The target was a bacterial FMN-binding protein, and the binder was a 75-residue minibinder that met it with two helices.

Target sequence: MRFHPLTLLAPALVLTQPAVAEVYLTPEQAQAALFPGQALTPLPVTLTGAQVDAIESKSGVDVRNKAVQAWRAPDGATFILDEVLGKHEFISLAVAISKDGAVQGVEILEYKESYGHEVREAEWLAQFKGKTAADTLKLEKDVTNISGATLSSKHVTDGVHRLLVTWNVALKP

Starting design: QESDDEEFRKEQKKLKKKRQERLEELLKALEKSSGSGSAGKAAIATIYSDSWEEFREEADKVRREYRERRERREQ

The site on the target combined strand residues, including Trp71, Glu83, Phe90 and Glu110, with helical Pro27 and Glu28 and several loops, among them Thr41 to Thr46, Arg64 to Gln69 and Gly86 to Glu89. All structures and outcomes described here were computed predictions, untested by experiment. Each round made one mutation in the working design, the best binder up to that point.

## Round 1: D5Q

The D5Q variant was predicted to be a roughly equivalent binder. Asp5, in the binder's first helix, rested against the target's His88, and glutamine did the same, suggesting that this contact did not need a negative charge. The working design kept Asp5.

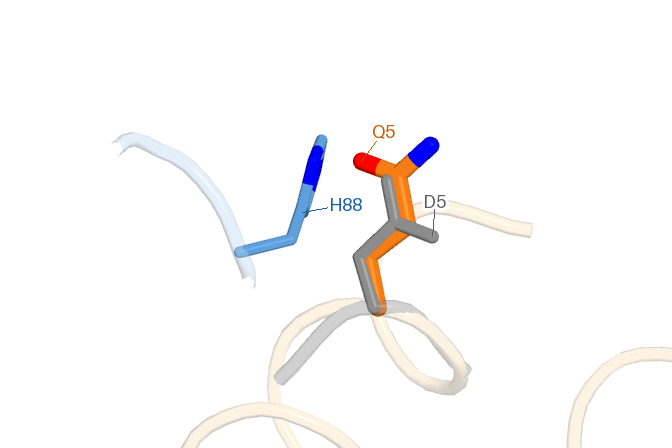
Close-up of D5Q beside His88, with the old side chain in gray, the new one in orange and target residues in blue. Dashes in these pictures mark polar contacts in a single prediction; a bond that most other predictions lack is treated as absent in the text.

## Round 2: W52V

With W52V, the modelled complex seemed more loosely bound. Trp52, in the second helix, had lain against the target's Thr26, Pro27 and Leu109, whereas the valine variant could not be placed reliably. A small branched side chain probably could not span the surface covered by the indole ring. Tryptophan was retained.

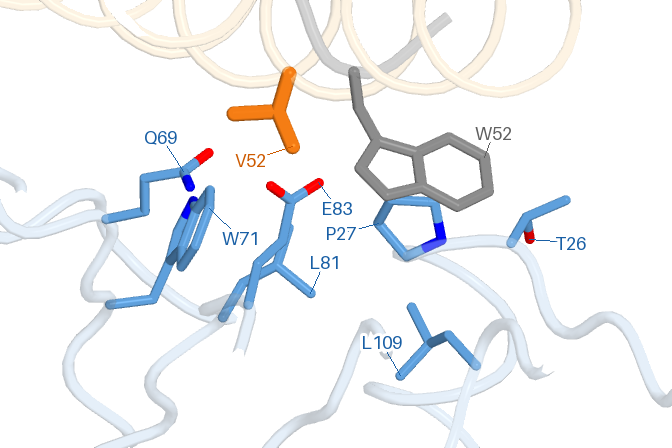
Close-up of W52V with target residues including Thr26, Pro27, Trp71 and Leu109.

## Round 3: R63Y

When R63Y was made, the binder was expected to bind worse. Arg63, further along the second helix, had formed a salt bridge with the target's Glu89 and touched Lys112 despite their like charges. The tyrosine variant had no dependable binding position, plausibly because a neutral ring could not replace the ion pair. Arg63 stayed.

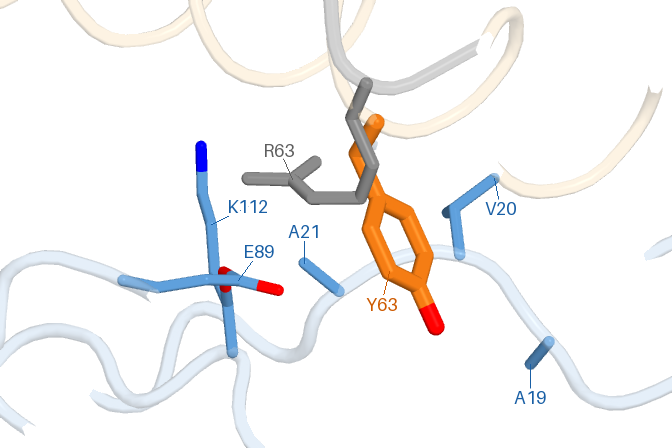
Close-up of R63Y with target residues including Glu89 and Lys112.

## Round 4: F8H

In terms of predicted binding, F8H was a step backward from the working design. Phe8, in the first helix, had leaned on the target's His88 and Glu89. With histidine, the placement of the binder became uncertain, so a smaller, more polar ring may have covered this loop less well. The mutation was discarded.

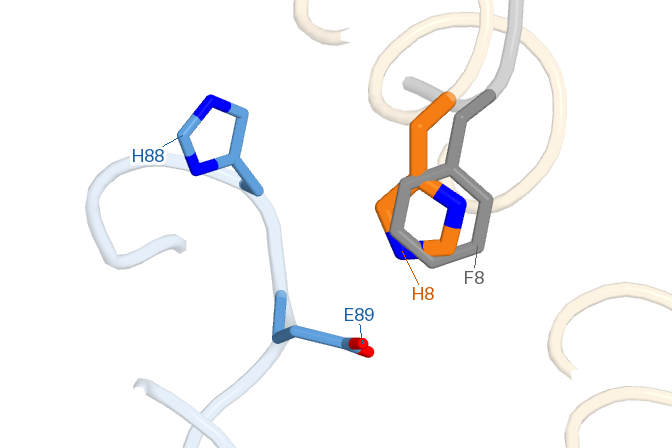
Close-up of F8H with the target's His88 and Glu89, the variant laid onto the earlier design's pose.

## Round 5: E24D

The E24D variant showed reduced binding in the prediction and was dropped. Glu24, in the first helix, had only grazed the target's Lys66 and Ala67, yet shortening it by one methylene group left the binder without a well-defined position. Such faint contacts did not explain the loss.

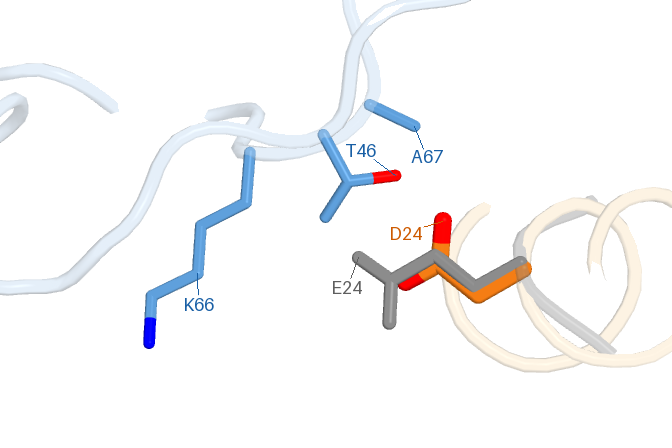
Close-up of E24D with the target's Thr46, Lys66 and Ala67, the variant laid onto the earlier design's pose.

## Round 6: A59V

Put simply, A59V made the binder stick far more tightly in the model. Ala59, in the second helix, had made no consistent contact with the target, and valine only brushed Glu89. Elsewhere, binder Arg9 gained contact with target Leu85, binder Gln12 a hydrogen bond to the His88 backbone, and binder Lys16 contact with Arg64, while binder Arg56 stopped packing against Glu110.

The valine's own contact seemed too light to account for the gain, and its added bulk may instead have adjusted how the helices sat on the target. A59V entered the working design.

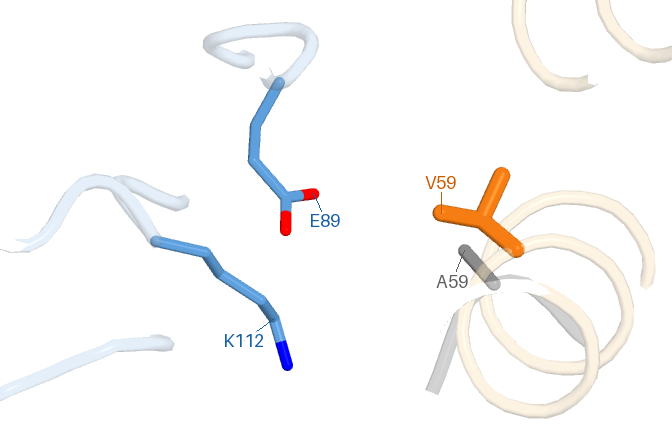
Close-up of A59V with the target's Glu89 and Lys112.

## Round 7: K41L

K41L was predicted to give a severely impaired binder. Lys41, in the second helix, had rested against the target's Thr41, and no trustworthy arrangement emerged with leucine. A long, flexible, charged side chain may have suited this polar spot better, although that contact hardly explained so large a loss. Lysine remained.

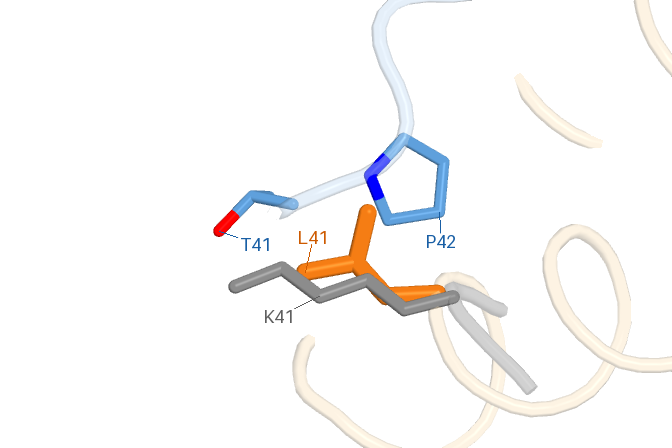
Close-up of K41L with the target's Thr41 and Pro42.

## Round 8: Q12A

With Q12A, the computed complex seemed much more loosely bound. Gln12, in the first helix, had hydrogen-bonded to the backbone of the target's His88 and Phe90 while also lying against Phe90. The alanine variant found no convincing position. A methyl group could supply neither the reach nor the hydrogen bonds of the amide, which probably anchored this helix. Gln12 was kept.

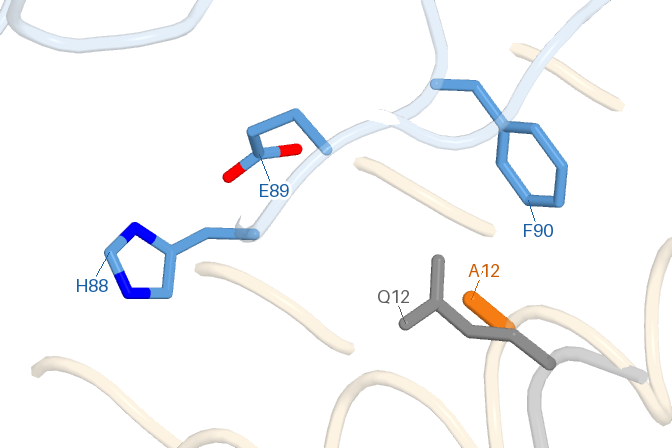
Close-up of Q12A with the target's His88, Glu89 and Phe90.

## Round 9: Q20I

Once Q20I was introduced, the binder was expected to bind far worse. Gln20, in the first helix, had touched the target's Asn65 and hydrogen-bonded to the Ala67 backbone. Isoleucine preserved the contact with Asn65 but could not form the bond. Binder Lys16 and Trp52 also lost contact with target Arg64 and Ser92, respectively, although binder Arg56 regained its packing against Glu110. The loop appeared to need a polar partner here, and glutamine was retained.

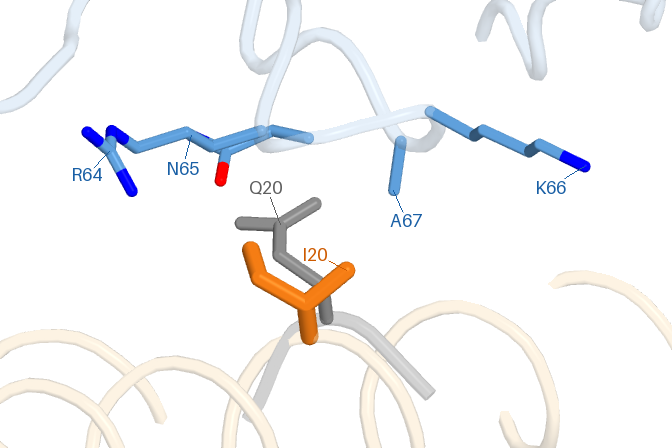
Close-up of Q20I with the target's Arg64, Asn65, Lys66 and Ala67.

## Round 10: R56Y

For predicted binding, R56Y was a large step backward. Arg56, in the second helix, had formed a salt bridge with the target's Glu110, while sitting near the like-charged Lys112. With tyrosine, the binding mode was left unresolved. Either the loss of positive charge beside the glutamate or a poor fit of the rigid ring could have been responsible. The working design was unchanged.

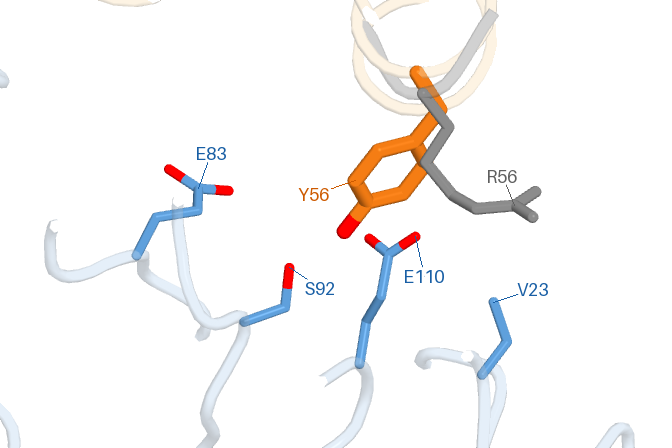
Close-up of R56Y with the target's Val23, Glu83, Ser92 and Glu110, the variant laid onto the earlier design's pose.

## Round 11: L23Y

The L23Y variant showed greatly reduced binding in the model. Leu23, in the first helix, had nestled against the target's Ala67 and Gln69, but the tyrosine variant could not be positioned with any certainty. The longer aromatic side chain may have crowded a loop that accommodated leucine. This mutation was not carried forward.

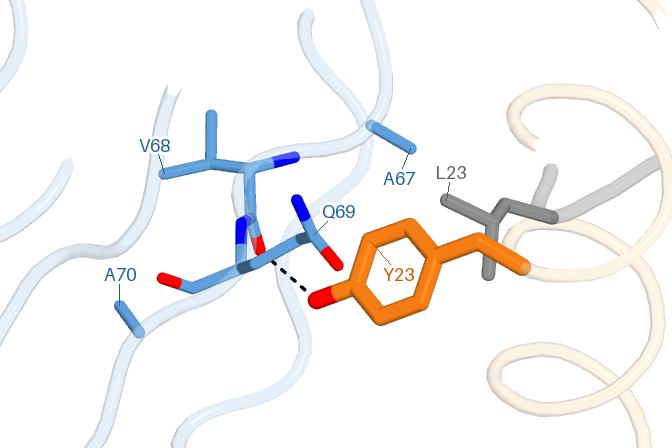
Close-up of L23Y with the target's Ala67, Val68, Gln69 and Ala70.

## Round 12: R63L

R63L was predicted to make the binder stick far less tightly. Leucine removed the salt bridge from binder Arg63 to the target's Glu89, and the complex again lacked a reliable arrangement. Both an aromatic and an aliphatic replacement had now fared poorly, suggesting that arginine's charge and reach outweighed any repulsion from target Lys112. Arg63 was again retained.

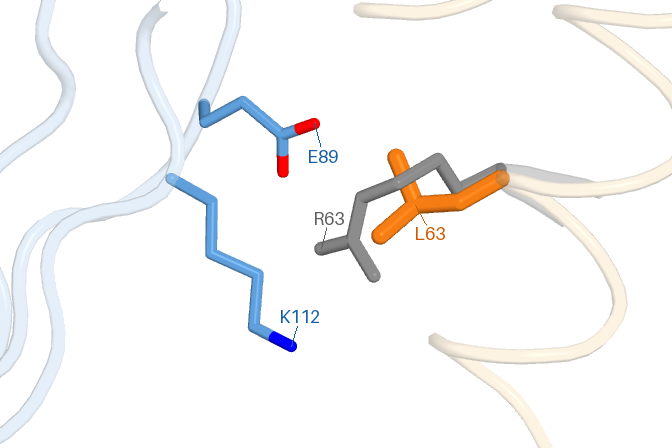
Close-up of R63L with the target's Glu89 and Lys112, the variant laid onto the earlier design's pose.

## Round 13: K16N

The computed verdict on K16N was a much improved binder. Lys16, in the first helix, had formed salt bridges with the target's Asp82 and Glu83, hydrogen-bonded to Asn65, and touched Arg64 and Phe90. Asparagine kept only the Asn65 bond and the Phe90 contact. Elsewhere, binder Arg67 gained a salt bridge with target Glu89, binder Lys13 no longer lay near the like-charged Arg64, and binder Arg19 and Leu23 lost their interactions with Gln69.

Salt bridges were thus no guarantee of a better prediction. A short neutral amide may have relieved the crowding of positive charge around the target's Arg64 while preserving the useful contacts. K16N joined A59V in the working design.

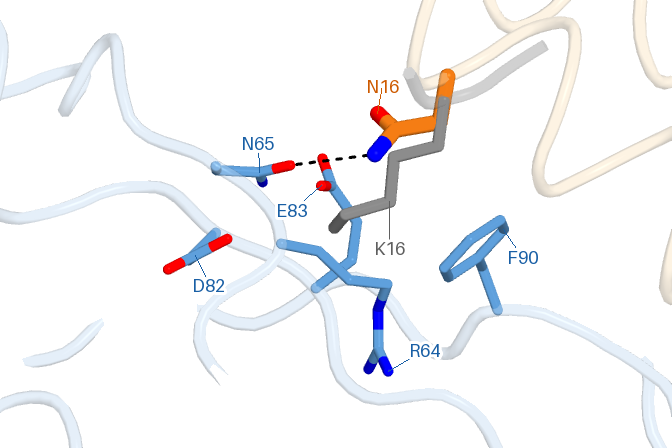
Close-up of K16N with the target's Arg64, Asn65, Asp82, Glu83 and Phe90.

## Round 14: S49L

With S49L, the predicted complex seemed more tightly bound. Ser49, in the second helix, had scarcely reached the target's Glu28, whereas leucine settled against Pro27, Glu28 and Trp71. Binder Lys41 and Ala45 also gained contact with target Pro42, and binder Tyr48 hydrogen-bonded to the Leu43 backbone. The salt bridges from binder Arg56 to Glu110 and from binder Arg67 to Glu89 were lost.

Covering the proline and tryptophan rings with a nonpolar side chain probably more than offset those losses. S49L was added to the working design.

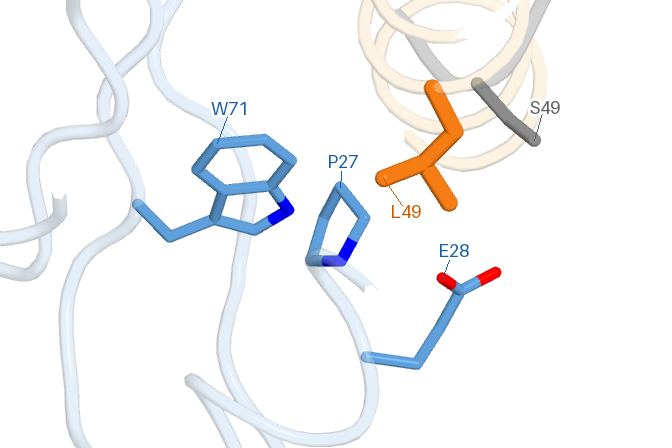
Close-up of S49L with the target's Pro27, Glu28 and Trp71.

## Round 15: E24V

After E24V, the binder was expected to bind about equally well. Glu24 of the first helix now lay against the target's Thr46, and valine maintained that contact. Neither charge nor length seemed essential in this background, which left the earlier loss with aspartate unexplained. The working design kept glutamate.

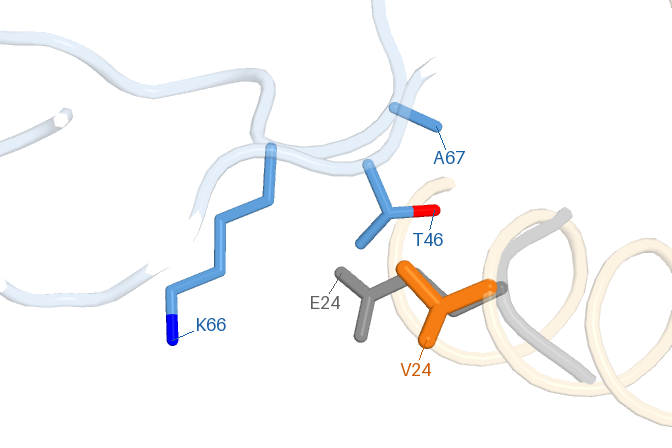
Close-up of E24V with the target's Thr46, Lys66 and Ala67.

## Round 16: Y66W

In terms of modelled binding, Y66W was neither a clear gain nor a clear loss. Tyr66, in the second helix, had no lasting contact with the target, while the larger tryptophan reached His88. This added contact apparently contributed little, and tyrosine was retained.

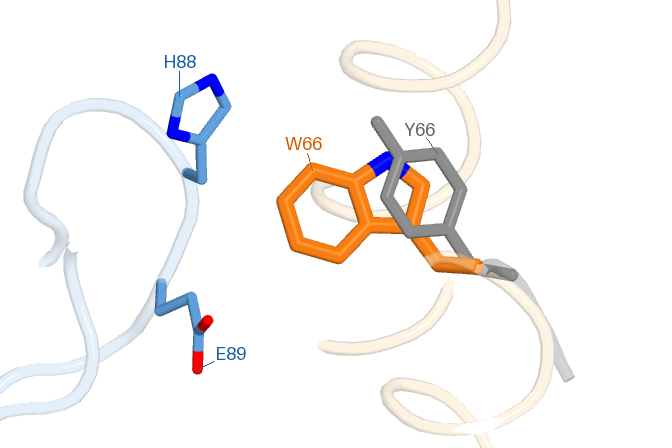
Close-up of Y66W with the target's His88 and Glu89.

## The resulting design

The best design overall carried A59V, K16N and S49L. It was predicted to bind far better than the starting design, and its interface was modelled with confidence.

Final design: QESDDEEFRKEQKKLNKKRQERLEELLKALEKSSGSGSAGKAAIATIYLDSWEEFREEVDKVRREYRERRERREQ

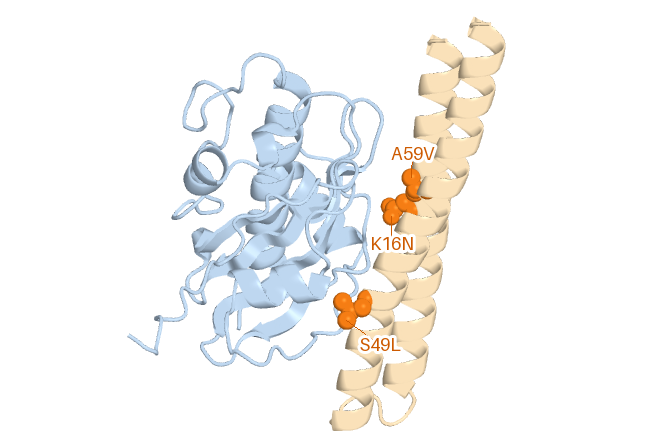
The whole final complex, with the target in pale blue, the binder in pale orange and the side chains that differ from the start as orange spheres.

Along the binder's first helix, the predictions favored neutral amides: Gln12 bonding to the target backbone at His88 and Phe90, Asn16 to Asn65, and Gln20 to Asn65 and the adjoining backbone. These were flanked by hydrophobic side chains of suitable size, Phe8 against the target's Glu89 and Leu23 against Ala67.

Along the second helix, they favored Leu49 and the large ring of Trp52 over the patch formed by the target's Pro27, Trp71, Leu81 and Leu109, together with valine at position 59. Long, positively charged side chains were preferred at binder positions 41, 56 and 63, facing the target's Thr41, Glu110 and Glu89, respectively, although of these only Arg63 held a salt bridge in the final model.

The predictions argued against removing the amides at binder positions 12 and 20, shrinking Trp52, enlarging Leu23, making Phe8 more polar, or trading those positive side chains for leucine or tyrosine. They also disfavored lysine at position 16, beside the target's Arg64, and aspartate at position 24. Glutamine at 5, valine at 24 and tryptophan at 66 were tolerated but brought no predicted advantage.